Designing an antibody against an LprI family protein

The target is a protein of the LprI lysozyme inhibitor family from Pleomorphomonadaceae, and the sequence may cover just one domain. The site lies on a helical surface bordered by loops. The binder is an antibody Fv, made of heavy-chain and light-chain variable domains.

Target sequence: MTVCRRVVFSVLALTMATLSPAAGRAADPSFDCDRPKGEIETLICGDDELAALDVELAKAFAGALARSAANNVQDLRSSQDDWVKARNACRQADDKRGCAIDAYRKRLGEI

Starting design: VH: EVQLVESGGGLVQPGGSLRLSCAASGFTRSLPIISWVRQAPGKGLEWVASIAPYLGYADYADSVKGRFTISADTSKNTAYLQMNSLRAEDTAVYYCARISLYTLIIDLWGQGTLVTVSS VL: DIQMTQSPSSLSASVGDRVTITCRASQDISKYLAWYQQKPGKAPKLLIYSTDRLNSGVPSRFSGSGSGTDFTLTISSLQPEDFATYYCQQYVGRLYTFGQGTKVEIK

The predicted pose of the binder on its target:
């Protein structure tokens, strides 16, 4: 799988170095980027900000699951399924990245 | 190829302890949510515990609460199940399993490691 | 705690038969029901998730249906490689429960 972010190089005529970003691995989203499900998951895998938002939302969702009574769990599950569909509809947008960022930030405010 | 490999099973006396390991290999980015599911000889599947190391939670079946502890070392892509105060009814093949986030589906299983609790 | 009850516990069938296995949840689990296949000495393998969605690589002779508390796994024309034990599993929240299993044997 292609690395999701570019490695920044500093180049001098006498000291050409390929900098391996030891601490600079791309943020991992909460899902498997070896098998992204569609265009928006592929976009998230290539974008550190989206991947970080995805992890933040995954944490919020897991916390909401832990706090939910049995009947509320199903409503929470259903609303999350609907949200994932809405996020993935960003493939229709002119600015797919901006659409996805907005979707994550809005959802984080709701849960 | 993405794989989960369990280790640490064996024979132990009642009241004893054992630590199982689940090593994730072929993962290119991060350790997923890991679960332990056990199967007593000739019996069905029983969920034991799950850990979401990047999400900060762990859950346990009532049958093992207070005796078992699930943990993870994300630098090694490895999850652990510390089993204390073992009983005969804990005898089982212990499978490590991957859980997909948002969907919560178990979509990958290891091959299992046998734990036998017997005097 | 959500109990999952499978029926039957075992069945005998011939190659080509239509096989139906049922799973009942003790409370409404919506569509959050999975089916697994397990052959002797092997780990379980995911067949169906979300009640009726086939996992990648699973033959189309497998299908799932149901909602709420009553669910069905169907094998439309049983093949030799389908003789195995099948488990349903609920995954509504973070605490999982499996059915007791249904063993499908050659007649």
């Amino acid at each position: 799988m292609t690395v999701c972010r570019r490695v920044v190089f500093s180049v001098l005529a006498l000291t050409m170095a390929t900098l391996s970003p030891a601490a600079g691995r791309a943020a991992d989203p909460s899902f498997d980027c070896d098998r992204p499900k569609g265009e928006i998951e592929t976009l998230i895998c290539g974008d550190d900000e989206l991947a970080a938002l995805d992890v933040e939302l995954a944490k919020a969702f897991a916390g909401a699951l832990a706090r939910s009574a049995a009947n509320n769990v199903q409503d929470l599950r259903s609303s999350q399924d609907d949200w994932v569909k809405a996020r993935n509809a960003c493939r229709q947008a002119d600015d797919k990245r901006g659409c996805a960022i907005d979707a994550y930030r809005k959802r984080l405010g709701e849960i | 190829e993405v794989q989960l490999v369990e280790s640490g099973g064996g024979l132990v006396q009642p009241g004893g302890s054992l630590r199982l390991s689940c090593a994730a290999s072929g993962f290119t980015r991060s350790l997923p949510i890991i679960s332990w599911v056990r199967q007593a000889p000739g019996k069905g599947l029983e969920w034991v515990a799950s850990i979401a190391p990047y999400l900060g939670y762990a859950d346990y079946a009532d049958s093992v609460k207070g005796r078992f502890t699930i943990s993870a070392d994300t630098s090694k892509n490895t999850a652990y199940l510390q089993m204390n105060s073992l009983r005969a009814e804990d005898t089982a093949v212990y499978y490590c399993a991957r859980i997909s986030l948002y969907t919560l589906i178990i979509d990958l299983w290891g091959q299992g490691t046998l734990v036998t609790v017997s005097s | 705690d959500i109990q999952m009850t499978q029926s039957p516990s075992s069945l005998s069938a011939s190659v080509g038969d239509r096989v139906t296995i049922t799973c009942r949840a003790s409370q409404d689990i919506s569509k959050y029901l999975a089916w697994y296949q397990q052959k002797p000495g092997k780990a379980p393998k995911l067949l169906i998730y979300s009640t009726d969605r086939l996992n990648s690589g699973v033959p189309s002779r497998f299908s799932g249906s149901g909602s709420g508390t009553d669910f069905t796994l169907t094998i439309s024309s049983l093949q030799p490689e389908d003789f195995a034990t099948y488990y349903c599993q609920q995954y509504v929240g973070r605490l999982y429960t499996f059915g007791q299993g249904t063993k499908v044997e050659i007649k």

All structures and binding outcomes here come from computation, and none has been measured. Numbering is sequential along each chain and follows no antibody scheme. Each variant is compared with the parent, the best design up to that point.

What happens with Y to D at light-chain position 91, in CDR-L3?

Prediction: Affinity stays about the same. Both residues hydrogen-bond to target R77 through their backbone, which probably explains why a small acid can replace the ring. The mutation is not kept.

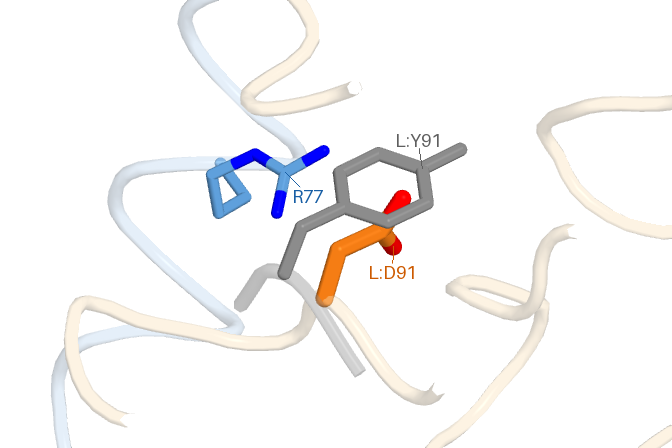
Y to D at light-chain position 91 beside target R77, with the old side chain gray, the new one orange and the target blue. Only one of the repeated predictions is pictured each time, with dashes for its possible hydrogen bonds; some don't hold up in repeat predictions, and the text doesn't count them.

How does Y to Q at heavy-chain position 102, in CDR-H3, compare?

Prediction: The variant scores level with the parent, which stays. Tyrosine hydrogen-bonds to target D54 and lies against D54, A58, F61 and Q80, while glutamine rests only on target F31. The contacts do not explain why this loss costs so little.

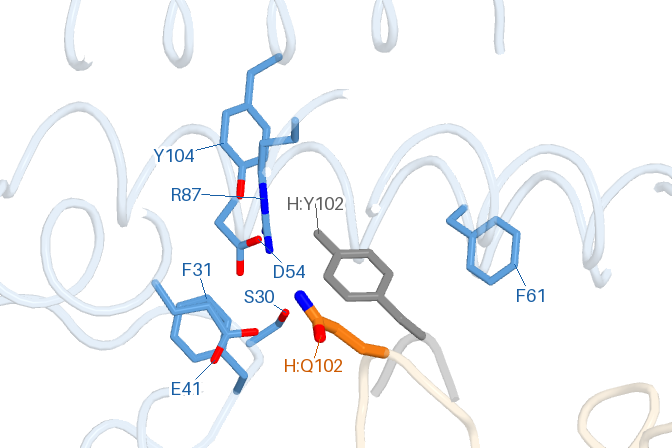
Y to Q at heavy-chain position 102, with target residues including F31, D54 and F61.

What does R to L at heavy-chain position 29, in CDR-H1, do?

Prediction: Modelled binding is essentially unchanged. Arginine forms a salt bridge with target D28 and touches C33, whereas leucine has no lasting contact. The antibody shifts and heavy-chain L31 and Y54 meet target V55 and K59, perhaps compensating. The parent stays.

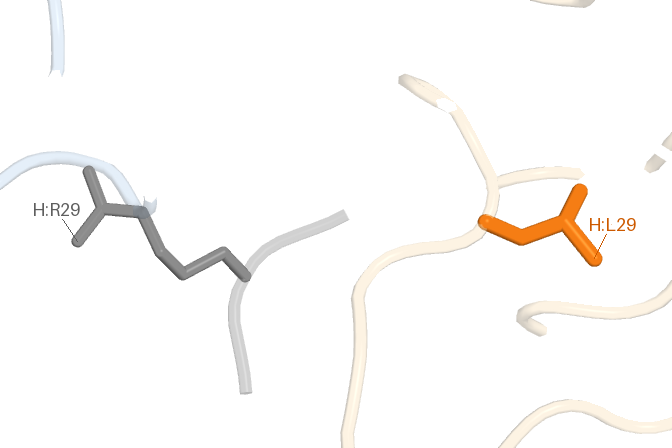
R to L at heavy-chain position 29, with the old binder overlaid on the new pose and no target residue near enough to draw.

What follows from A to I at heavy-chain position 52, in CDR-H2?

Prediction: This variant is far superior by the score and becomes the parent. Alanine makes no stable contact, and isoleucine just reaches target A62 and L65. The pose shifts, bringing heavy-chain Y57 against target A66 and heavy-chain L101 against target F61. Since isoleucine's own contact is so light, the gain may come from reseating the antibody on this nonpolar stretch of helix.

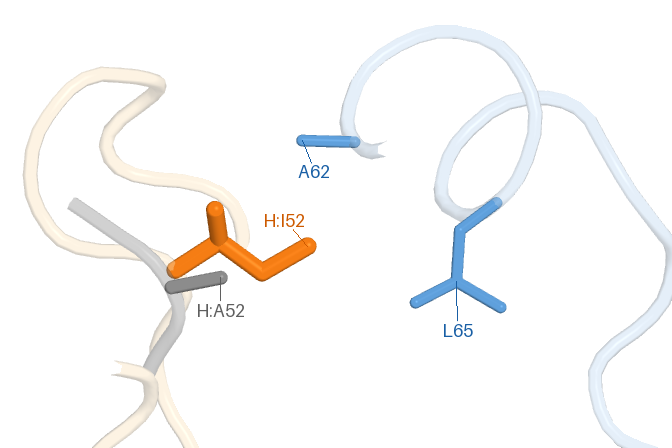
A to I at heavy-chain position 52 near target A62 and L65, with the old binder overlaid on the new pose.

How does L to R at heavy-chain position 104, in CDR-H3, fare?

Prediction: Predicted affinity falls sharply, and the mutation is dropped. Leucine sits against target L65. Arginine touches both L65 and R77, placing a positive charge beside a nonpolar side chain and another positive charge. That mismatch may drive the accompanying shift, which separates heavy-chain L101 from target F61.

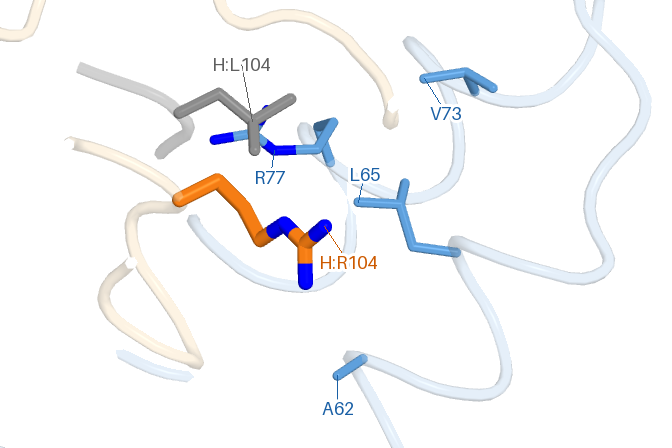
L to R at heavy-chain position 104, with target A62, L65, V73 and R77.

What is the effect of R to Y at light-chain position 94, in CDR-L3?

Prediction: The variant is predicted to bind much worse, so arginine stays. In the parent it hydrogen-bonds to the backbone of target L65 and S68, lies against L65 and A70, and forms a backbone-to-backbone hydrogen bond with A70. Tyrosine only grazes target A62, and the pose moves. A rigid ring probably cannot replace arginine's flexible reach and multiple hydrogen-bond donors where this helix ends.

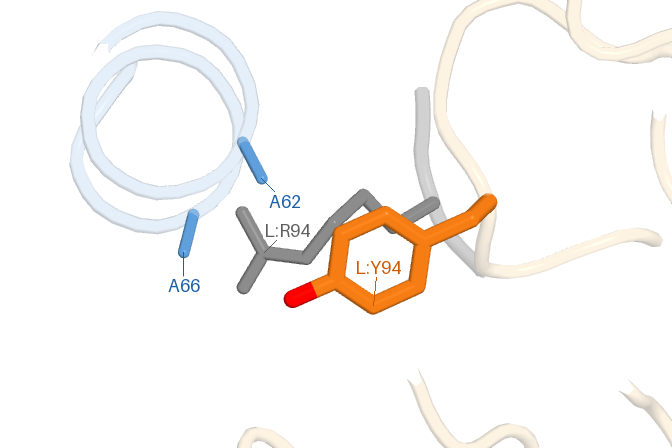
R to Y at light-chain position 94 near target A62 and A66, with the old binder overlaid on the new pose.

What about Y to L at heavy-chain position 102?

Prediction: It is far inferior by the score and is discarded. Tyrosine spans target A58, F61 and Q80, while leucine retains only F61, and neighboring heavy-chain L101 loses its own F61 contact. Reduced coverage plausibly matters in the current pose. Glutamine was tolerated before heavy-chain I52 arrived, so the need for a ring may depend on the parent.

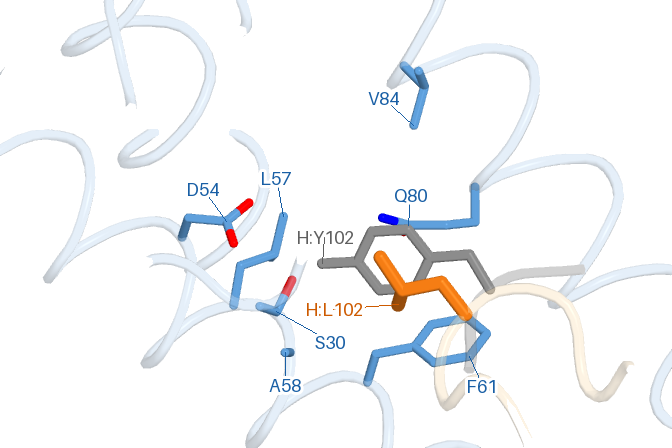
Y to L at heavy-chain position 102, with target residues including A58, F61 and Q80.

What does L to F at heavy-chain position 55, in CDR-H2, bring?

Prediction: Predicted affinity rises, and this variant becomes the parent. Leucine touches target A62, and phenylalanine covers both A62 and G63. Heavy-chain I52 also settles against target A62, L65 and A66. Alanine and glycine leave a helix surface low and open, which likely suits a broad, flat ring.

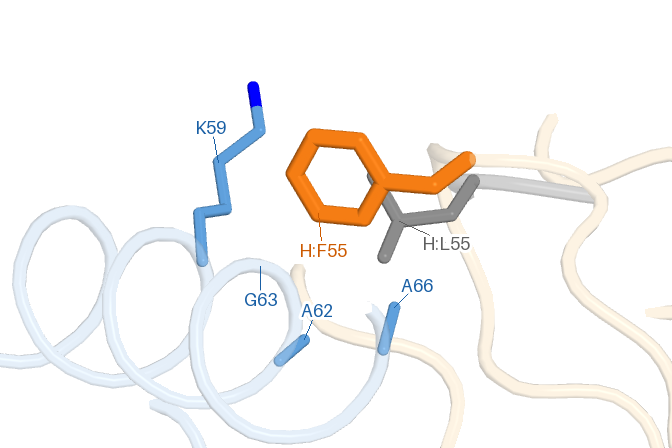
L to F at heavy-chain position 55, with target K59, A62, G63 and A66.

How does V to Y at light-chain position 92, in CDR-L3, turn out?

Prediction: The score hardly moves, and valine stays. Tyrosine preserves the backbone hydrogen bond to target R77, adds another to Q74 and rests against that residue. The extra contacts bring no evident benefit, perhaps because polar Q74 is equally well served by water.

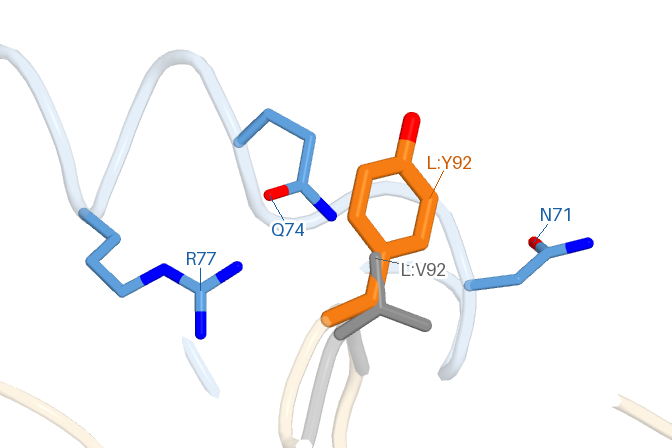
V to Y at light-chain position 92, with target N71, Q74 and R77.

What happens with Y to F at heavy-chain position 102?

Prediction: The variant is predicted to bind worse and is not kept. Phenylalanine retains the contacts with target A58, F61 and Q80 and adds S30. The mutation removes only the hydroxyl, which has no steady hydrogen bond to the target in this parent, so the contacts leave the decline unexplained.

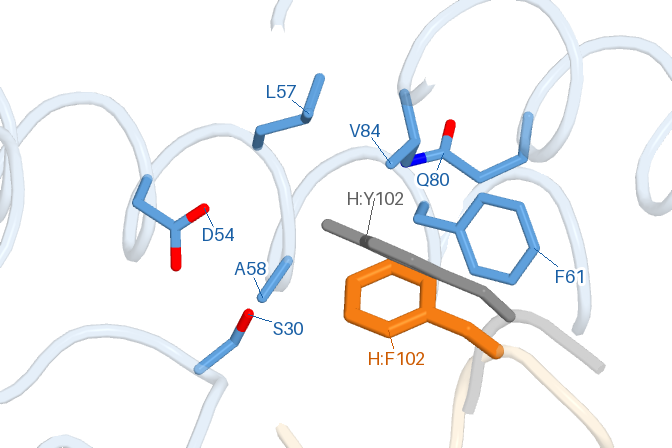
Y to F at heavy-chain position 102, with target residues including S30, A58, F61 and Q80.

Where does S to R at heavy-chain position 100, in CDR-H3, lead?

Prediction: Computed affinity holds roughly steady, and the parent stays. Serine has no lasting target contact, and arginine merely brushes target S30. The new charge apparently finds neither a partner nor an obstacle.

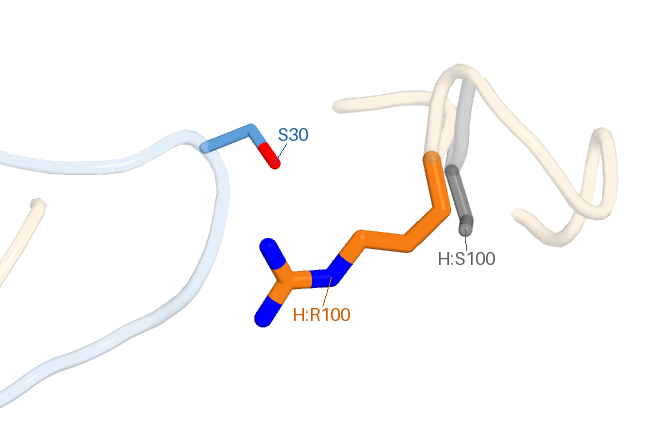
S to R at heavy-chain position 100, beside target S30.

What comes of I to Y at heavy-chain position 52?

Prediction: Predicted affinity falls steeply, so isoleucine is retained. It fits against target A62, L65 and A66, whereas tyrosine contacts only L65. Taken with the original alanine, this suggests a space suited to a medium-sized nonpolar side chain, with alanine too short and tyrosine too bulky.

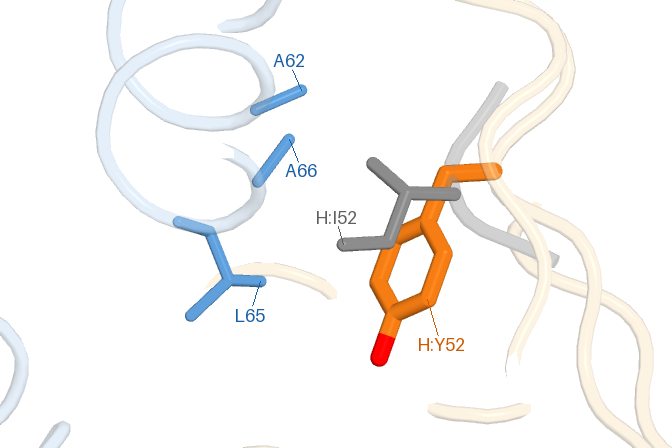
I to Y at heavy-chain position 52, with target A62, L65 and A66.

How does Y to L at heavy-chain position 57, in CDR-H2, compare?

Prediction: The two designs score about equally, and tyrosine stays. Both residues lean on target A66, which heavy-chain F55 now touches as well. Covering one small methyl group does not seem to require a ring.

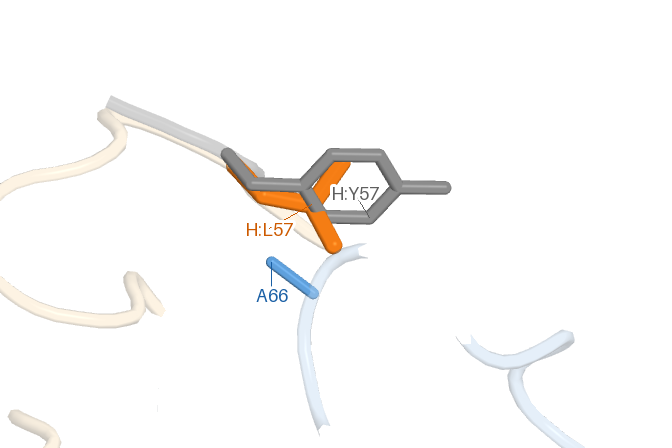
Y to L at heavy-chain position 57, beside target A66.

And Y to F at heavy-chain position 57?

Prediction: There is no clear change in predicted affinity, and the parent stays. Phenylalanine keeps the contact with target A66. All three residues tried here offer nonpolar surface, which appears to be enough.

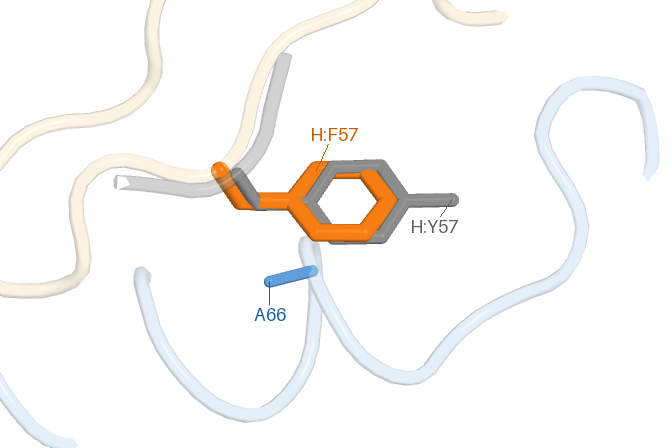
Y to F at heavy-chain position 57, beside target A66.

What does R to I at light-chain position 94 do?

Prediction: This variant is far inferior by the score and is dropped. Isoleucine holds none of arginine's contacts with target L65, S68 and A70. The pose shifts, and light-chain L95 loses target A70 too. Together with the tyrosine variant, this points to arginine's length and hydrogen bonding as an anchor.

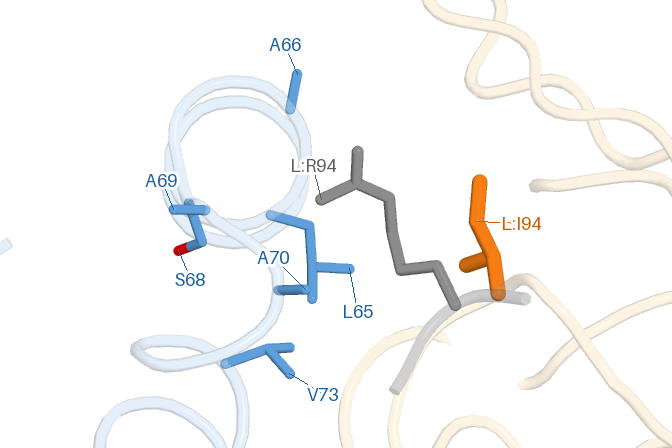
R to I at light-chain position 94, with target residues including L65, S68 and A70.

What is the result of T to S at heavy-chain position 28, in CDR-H1?

Prediction: Modelled binding is much the same, and threonine stays. Serine keeps the hydrogen bond to the backbone of target S30 but loses the close packing there. Threonine's extra methyl group seems to contribute little.

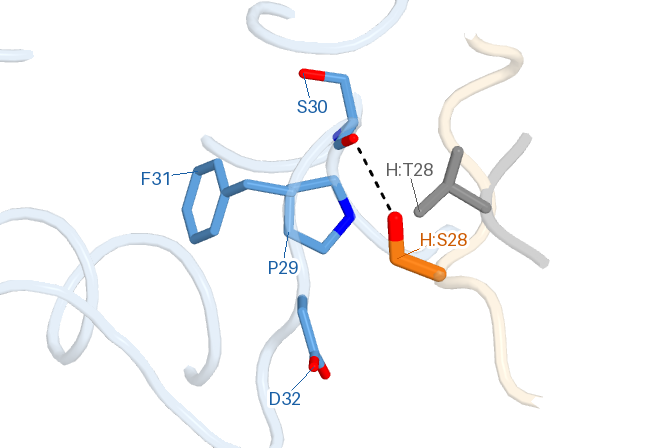
T to S at heavy-chain position 28, with target P29, S30, F31 and D32.

The best design overall carries two heavy-chain mutations, A to I at position 52 and L to F at position 55. It is far superior to the starting design by the score, and its interface is predicted with confidence.

Final design: VH: EVQLVESGGGLVQPGGSLRLSCAASGFTRSLPIISWVRQAPGKGLEWVASIIPYFGYADYADSVKGRFTISADTSKNTAYLQMNSLRAEDTAVYYCARISLYTLIIDLWGQGTLVTVSS VL: DIQMTQSPSSLSASVGDRVTITCRASQDISKYLAWYQQKPGKAPKLLIYSTDRLNSGVPSRFSGSGSGTDFTLTISSLQPEDFATYYCQQYVGRLYTFGQGTKVEIK

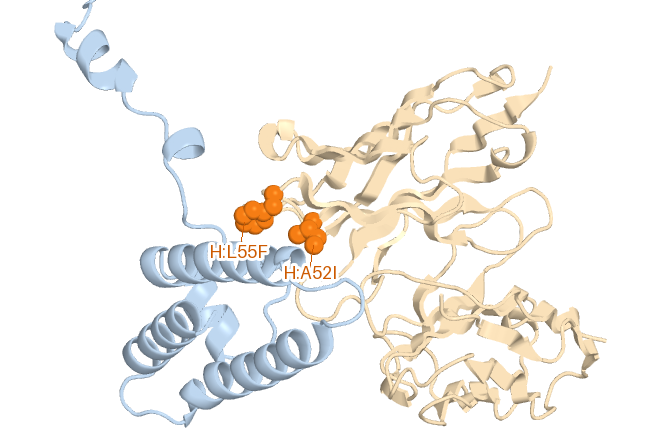
The whole final complex, with the target pale blue, the binder pale orange and side chains that differ from the start as orange spheres.

For this target, the predictions favor close nonpolar coverage of its helix from A58 to A66. On the heavy chain, that means a medium-sized, branched isoleucine at 52, a flat phenylalanine at 55 over target A62 and G63, and tyrosine at 102 across target A58, F61 and Q80. On the light chain, they favor arginine at 94, bonded to the target backbone where that helix ends.

Light-chain 91 and 92 hold target R77 through their backbones and tolerate the replacements tried, as do heavy-chain 28, 57 and 100. In the final pose, the predictions argue against tyrosine at heavy-chain 52, leucine or phenylalanine at heavy-chain 102, arginine at heavy-chain 104 near target R77, and any exchange of light-chain R94 for tyrosine or isoleucine.